Side-chain swaps in a minibinder against a NifU N-terminal domain protein

The target is the NIF system FeS cluster assembly NifU N-terminal domain-containing protein from unclassified Chloroflexota.

Target sequence: MRRRALTGRDTTPGFLRGGGLTRGFGSDANPRDGDRVKIEVDLEGGVVMAARVTGSGCEVSTKASSALTRLARGRSRGEALSISVADVTGQIGPIDEDHERCVLTAIGALRAAIVDAHVRAIA

Starting minibinder, 91 residues: SEELRKELLEYFEIIKNPKYTDDPEGIKEKLKAIERVFELIKNHPEIKGNKELQKEALKAEIGRMNNLAKNPEFGKEIKEMREKFKKELEQ

Co-folded model of the target and the binder:
Amino acid sequence: MRRRALTGRDTTPGFLRGGGLTRGFGSDANPRDGDRVKIEVDLEGGVVMAARVTGSGCEVSTKASSALTRLARGRSRGEALSISVADVTGQIGPIDEDHERCVLTAIGALRAAIVDAHVRAIA
Amino acid sequence: SEELRKELLEYFEIIKNPKYTDDPEGIKEKLKAIERVFELIKNHPEIKGNKELQKEALKAEIGRMNNLAKNPEFGKEIKEMREKFKKELEQ
Repeated sequence: MRRRALTGRDTTPGFLRGGGLTRGFGSDANPRDGDRVKIEVDLEGGVVMAARVTGSGCEVSTKASSALTRLARGRSRGEALSISVADVTGQIGPIDEDHERCVLTAIGALRAAIVDAHVRAIA
Repeated sequence: SEELRKELLEYFEIIKNPKYTDDPEGIKEKLKAIERVFELIKNHPEIKGNKELQKEALKAEIGRMNNLAKNPEFGKEIKEMREKFKKELEQ
């Protein structure tokens, strides 16, 4: 690293930040009402480096998706795929049976995004 | 593998479409699409050749079936398919 005793400009990691990441996109829909959740993930070396909600339909699905993206960061593909409804409700509090489908929809979107990222990586 | 992504997305849209939830013909289309996705997971060269991806895809699809199984109109057939595919995932 070039020595420059200044601000973080000389400590900037470099151009490879996006070069090792594989981005995946997933969506799912609540089968009762059609509310959709869309999630985008960035994977590097089989680890979820970032996750974002890019679309959601209701307040519960928004809360579940946000919690899910927080839970997924730093986990391997396998660990992120194992995130359960109970893990999400542990973050956002108990939900009734109708709203459980919103949580499942968010989980489905995350899982689809992870699989999409993996499929893109092998292409 | 863009062809694989497009084929999966096509089936996923049928599975996700809420219009098929209350329609007997739509229910049949959902079940057919679900089986097609599992066939791809089991047999497609890009997925079959990658055990980790295969397991990941099976887990995602089983989770989607769990959501569908909460619908009484699908219950019996979805439950049977789910249990069969769970065994494949867990082996």

All structures and outcomes here are computational predictions, with nothing measured in the laboratory.

The first mutant, K59F, is predicted to bind about as tightly as the starting design. In helix 4 of the binder, K59 rests against target L81 and hydrogen-bonds to target S82. Phenylalanine keeps the L81 contact, gives up the hydrogen bond and reaches target R111, which may amount to an even exchange. The starting design remains the template, meaning the best design so far, from which each mutant is made and against which it is compared.

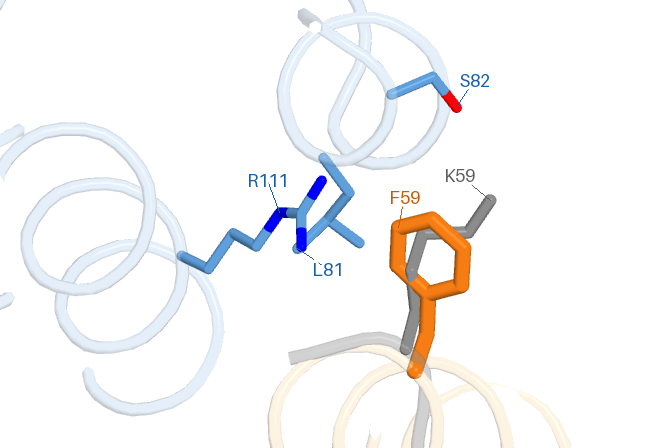
K59F near target L81, S82 and R111, with the old side chain in gray, the new one in orange and target residues in blue. In every panel, a dashed line is a polar contact in that particular model; the text goes by what most predictions agree on, which may be fewer bonds.

With G49D, predicted binding is essentially unchanged. Neither glycine nor aspartate at this position in helix 3 keeps a consistent contact with the target, so the added charge appears to have no partner. The swap is not kept.

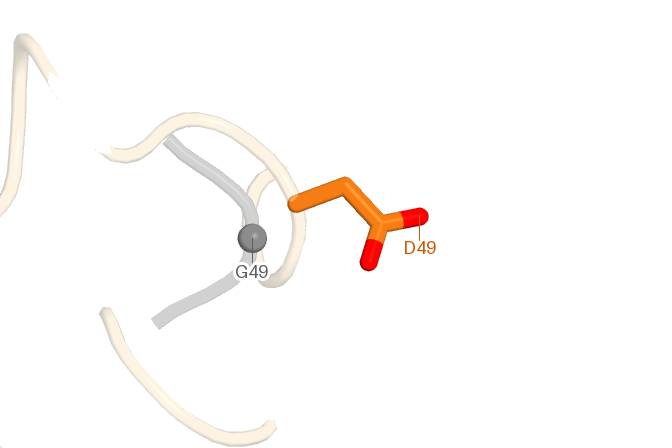
G49D, with no target residue near enough to be drawn.

The A57M mutant is predicted to bind more tightly. In helix 4, the small alanine only grazes target V115, whereas methionine settles against it. A longer, flexible nonpolar side chain plausibly fills the space beside this valine, although binder A60 loses its packing against target R111. A57M enters the template.

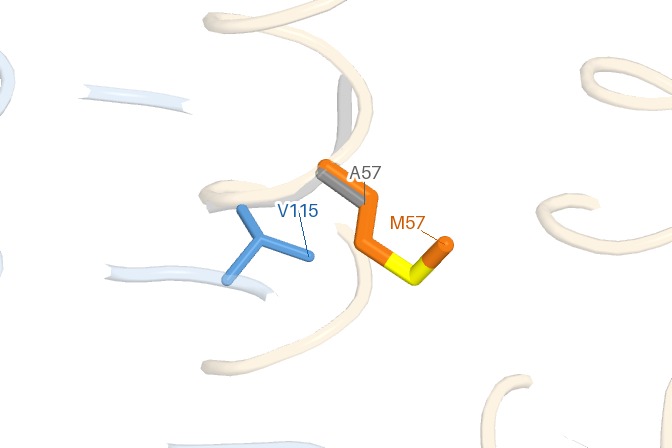
A57M beside target V115.

A60D is predicted to make the design bind far more weakly. Binder A60, about a turn along the helix from M57, lies at the edge of contact with target R111 and V115. The mutant cannot be placed reliably on the target, so its contacts are unknown. Despite the nearby arginine, a carboxylate may be costly to bury so close to target L81 and V115. Alanine stays.

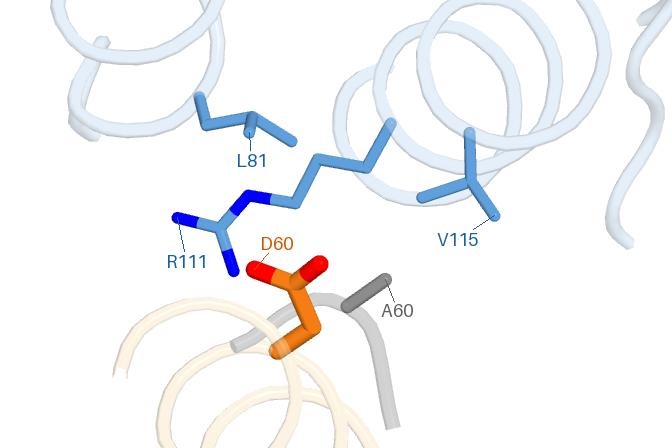
A60D laid onto the earlier design's pose, with target L81, R111 and V115.

For K70E, the prediction is binding of about the same strength. Binder K70, late in helix 4, lies against target E100, R101 and L104, with a salt bridge to E100 and a backbone hydrogen bond involving R101. Glutamate instead leans on R101 and forms a salt bridge with it, so a change of ionic partner may offset the loss. Elsewhere, binder L8 gains contact with target V119, while M57 loses target V115 and K59 loses target L81 and S82. The template keeps lysine.

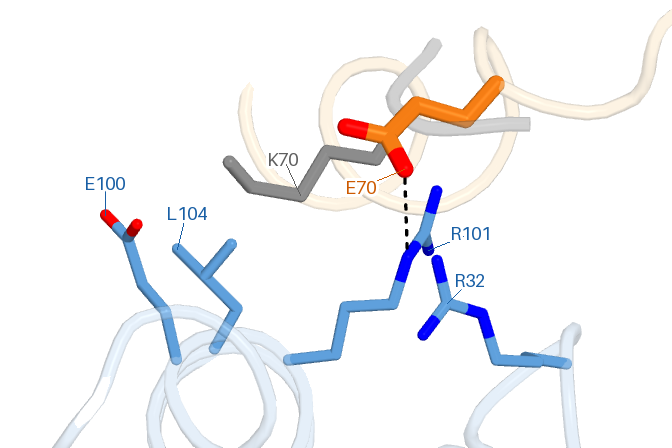
K70E among target R32, E100, R101 and L104.

The E52F mutant is predicted to bind much more weakly. Near the start of helix 4, binder E52 forms a salt bridge with target R77 and sits against target H118. No dependable bound arrangement emerges with phenylalanine. The swap removes the charge and also brings a bulky ring into a polar site, and this mutant alone cannot separate the two effects. It is set aside.

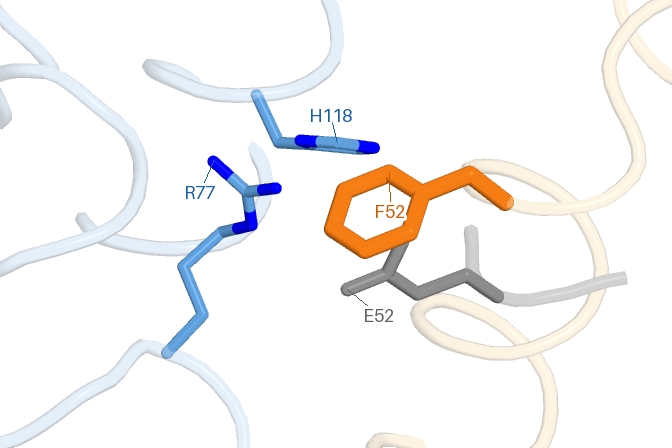
E52F with target R77 and H118.

With N67K, the design is predicted to bind far more weakly. Binder N67, in helix 4, fits against target P31 and L104 and makes hydrogen bonds with target R101, through the backbone, and T105. The lysine mutant has no trustworthy placement. A short, neutral amide probably suits this snug site, where lysine would add length and a positive charge near R101. Asparagine is retained.

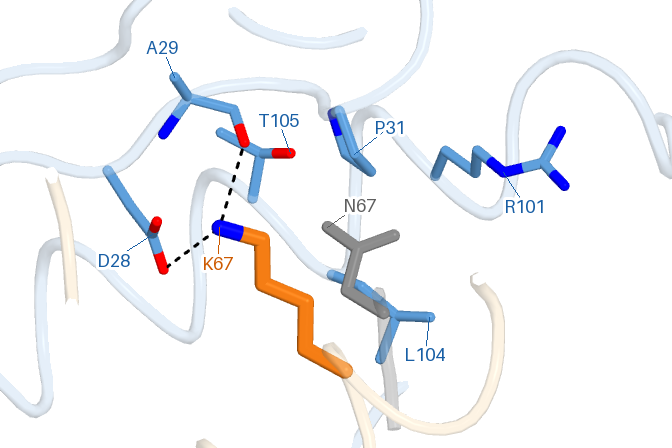
N67K surrounded by target D28, A29, P31, R101, L104 and T105.

T21F gives a mutant that is predicted to bind more tightly. In the binder loop after helix 1, threonine only brushes target P31 and R32, while phenylalanine lies against P31. Aromatic rings often pair well with proline rings, which may explain the gain. Binder K59 also loses its contacts with target L81 and S82 and its proximity to the like-charged target R111. T21F joins A57M in the template.

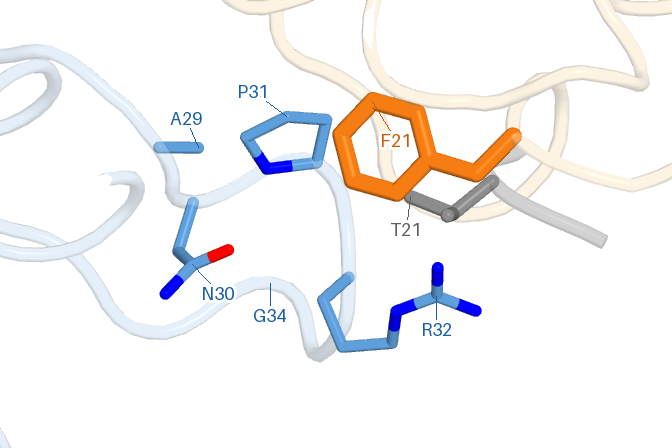
T21F alongside target A29, N30, P31, R32 and G34.

Repeated on the A57M+T21F template, K70E is predicted to bind much more weakly. Lysine again engages target E100, R101 and L104, but this time glutamate finds no lasting partner. The losses spread to the salt bridge from binder E13 to target R36, the contact of K16 with target D28, and the hydrogen bond from N67 to the target R101 backbone. The earlier compensation through R101 thus seems to depend on the rest of the design, and the swap is dropped.

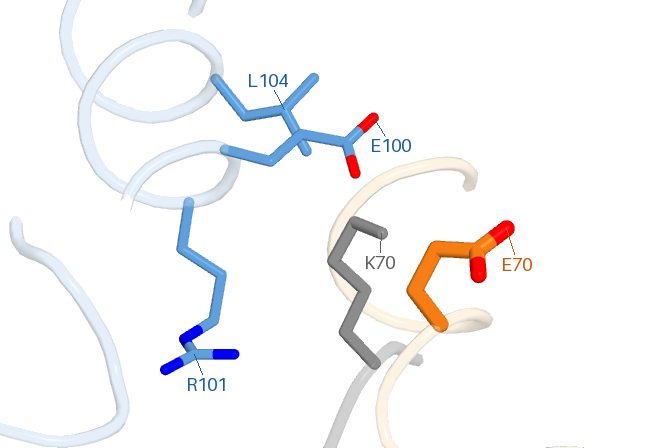
K70E with target E100, R101 and L104.

The F21D mutant is predicted to bind more weakly. The ring's contact with target P31 disappears, aspartate makes no persistent contact in its place, and binder N67 loses its hydrogen bonds to target T105 and the R101 backbone. The cost may come from this disturbance at N67 as well as from the missing ring. F21 remains.

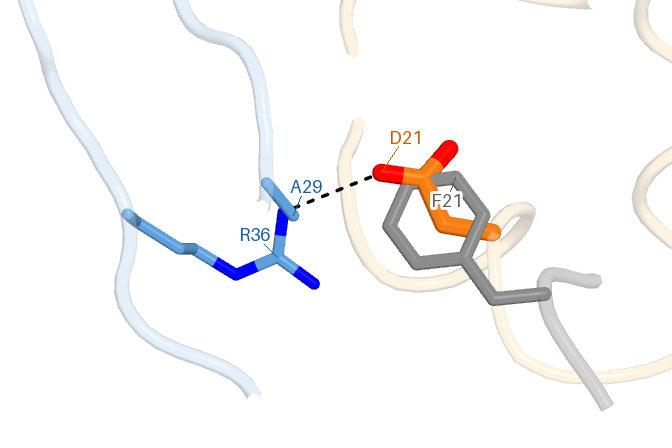
F21D, with the old binder laid onto the new pose and target A29 and R36 drawn.

With E46L, the design is predicted to bind far more tightly. Glutamate and leucine at this position in helix 3 both make only glancing contact with target I122, so the contacts do not explain the size of the gain. Leucine may be a better neighbor for the nonpolar isoleucine, or it may steady the binder's own fold. The template becomes A57M+T21F+E46L.

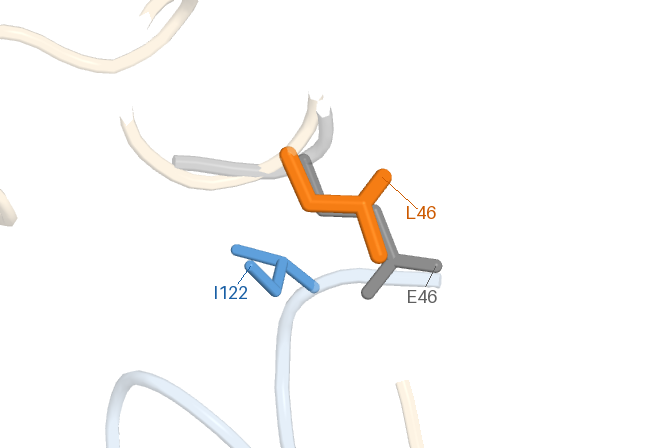
E46L near target I122.

The charge reversal E52K is predicted to bind more weakly. Lysine still rests on target H118, but the salt bridge to target R77 gives way to neighboring positive charges, whose repulsion is a likely cause. Binder K59 regains contact with target L81 and S82, while K16 loses its hydrogen bond to the target S27 backbone. Glutamate is kept.

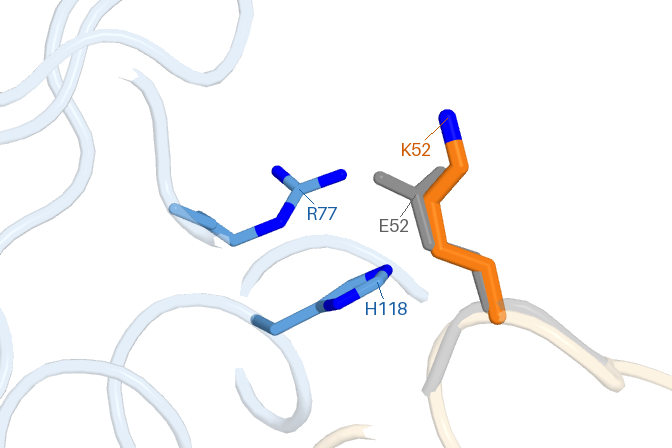
E52K beside target R77 and H118.

L46A yields a design predicted to bind more weakly than the template. Alanine, like leucine, only skims target I122, so the contacts again offer no explanation. Taken with E46L, the result suggests that leucine's nonpolar bulk contributes something beyond the removal of a charge. Leucine stays.

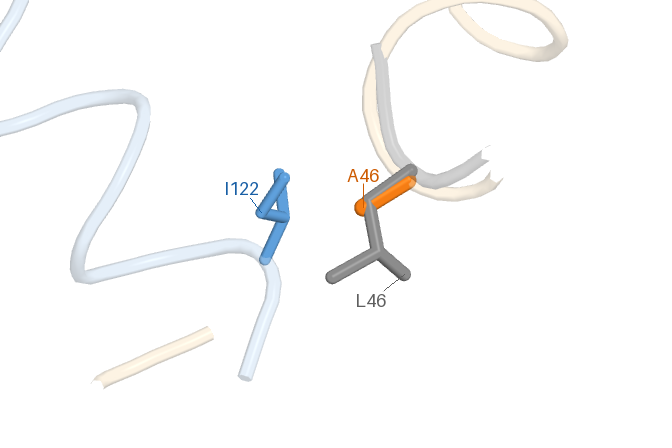
L46A near target I122.

The M57W mutant is predicted to bind far more weakly. Methionine lies against target V115, whereas tryptophan leaves the binder without a reliable position on the target. Since methionine outranks both alanine and tryptophan, the site seems to reward reach while lacking room for a broad, rigid ring system. The template keeps M57.

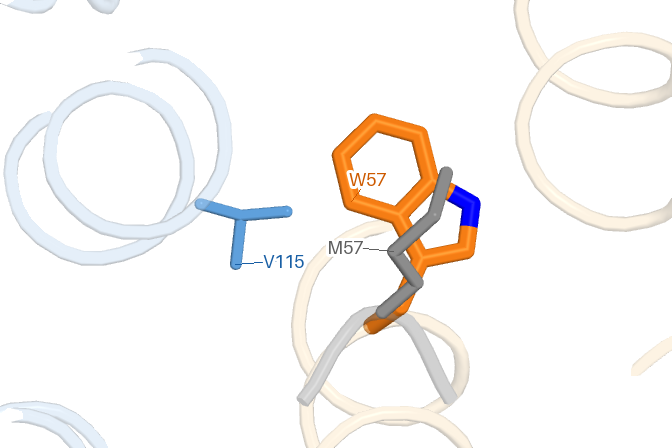
M57W with target V115.

K16S leaves predicted binding about where it is. In helix 1, binder K16 hydrogen-bonds to target S27, including its backbone, and contacts target D28, but sits near the positive charge of target R36. Serine keeps a hydrogen bond to S27 and the D28 contact, and hydrogen-bonds to R36 as well. Binder P18 and A60 gain contact with target R36 and R111, respectively, while K70 loses its packing on target E100 and its backbone hydrogen bond with target R101. Gains and losses appear to cancel, and the swap is not carried forward.

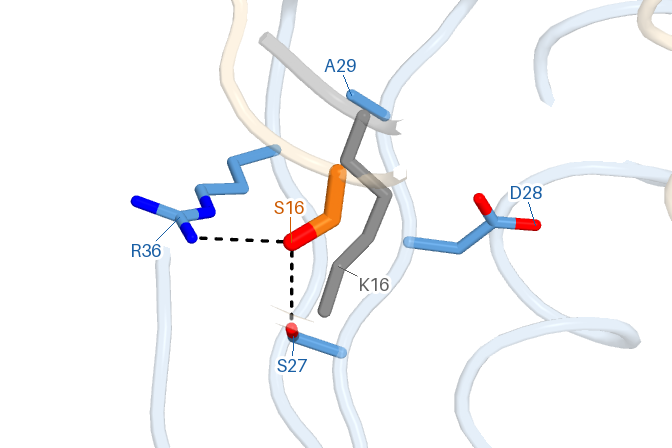
K16S among target S27, D28, A29 and R36.

On the template that now includes E46L, F21D is predicted to bind about as tightly as its parent. Phenylalanine here covers target N30 and P31, while aspartate scarcely reaches P31, and binder K16 loses its hydrogen bond to the target S27 backbone. Binder N67 keeps its hydrogen bonds this time, which may be why the ring is missed less. The template is unchanged.

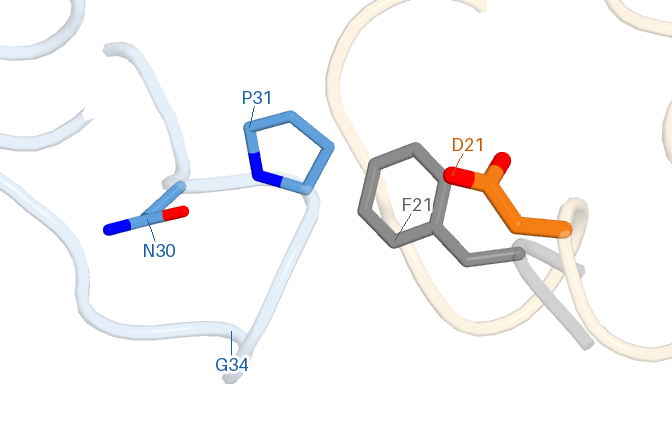
F21D alongside target N30, P31 and G34.

For E52T, predicted binding is comparable to that of the template. Threonine gives up the salt bridge to target R77 and makes only marginal contact with that residue and target H118. The salt bridge therefore looks dispensable here, and the costs of phenylalanine and lysine more likely reflect the bulk or positive charge they introduce. The swap is not adopted.

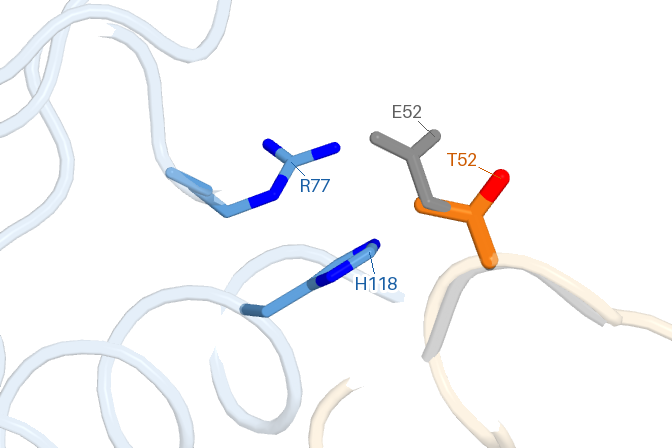
E52T with target R77 and H118.

The best design of the series is T21F+E46L+A57M, which is predicted to bind far more tightly than the starting design and has a confidently modelled interface.

Final sequence: SEELRKELLEYFEIIKNPKYFDDPEGIKEKLKAIERVFELIKNHPLIKGNKELQKEMLKAEIGRMNNLAKNPEFGKEIKEMREKFKKELEQ

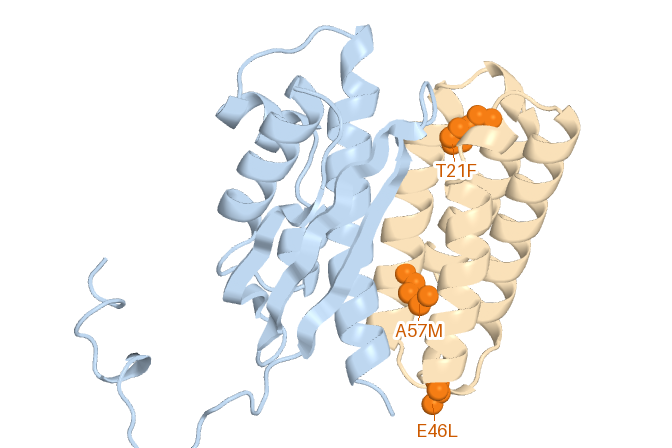
The whole final complex, with the target in pale blue, the binder in pale orange and the side chains that differ from the start as orange spheres.

Against this target, the predictions favor a binder whose helix 4 carries side chains closely matched in size to their sites. These are a flexible nonpolar residue such as methionine at 57 against target V115, alanine over aspartate at 60, and asparagine at 67 against target P31 and L104, hydrogen-bonded to target T105 and the R101 backbone. Lysine is the safer choice at 70, beside target E100. Position 52, facing target R77, accepts glutamate or threonine.

Outside that helix, the predictions favor leucine at 46, for reasons the contacts leave open, and phenylalanine at 21 against target P31, although that ring appears to matter less once L46 is present. Binder positions 16, 49 and 59 tolerate the swaps tried. The modelled interface also includes salt bridges from binder R5, E13, E56 and R64 to target D116, R36, R77 and D28, respectively, which no mutant tests directly. The predictions disfavor tryptophan at 57, aspartate at 60, lysine at 67, phenylalanine or lysine at 52, and glutamate or alanine at 46. Acidic residues at 21 and 70 are risky, since each is tolerated on one template and costly on another.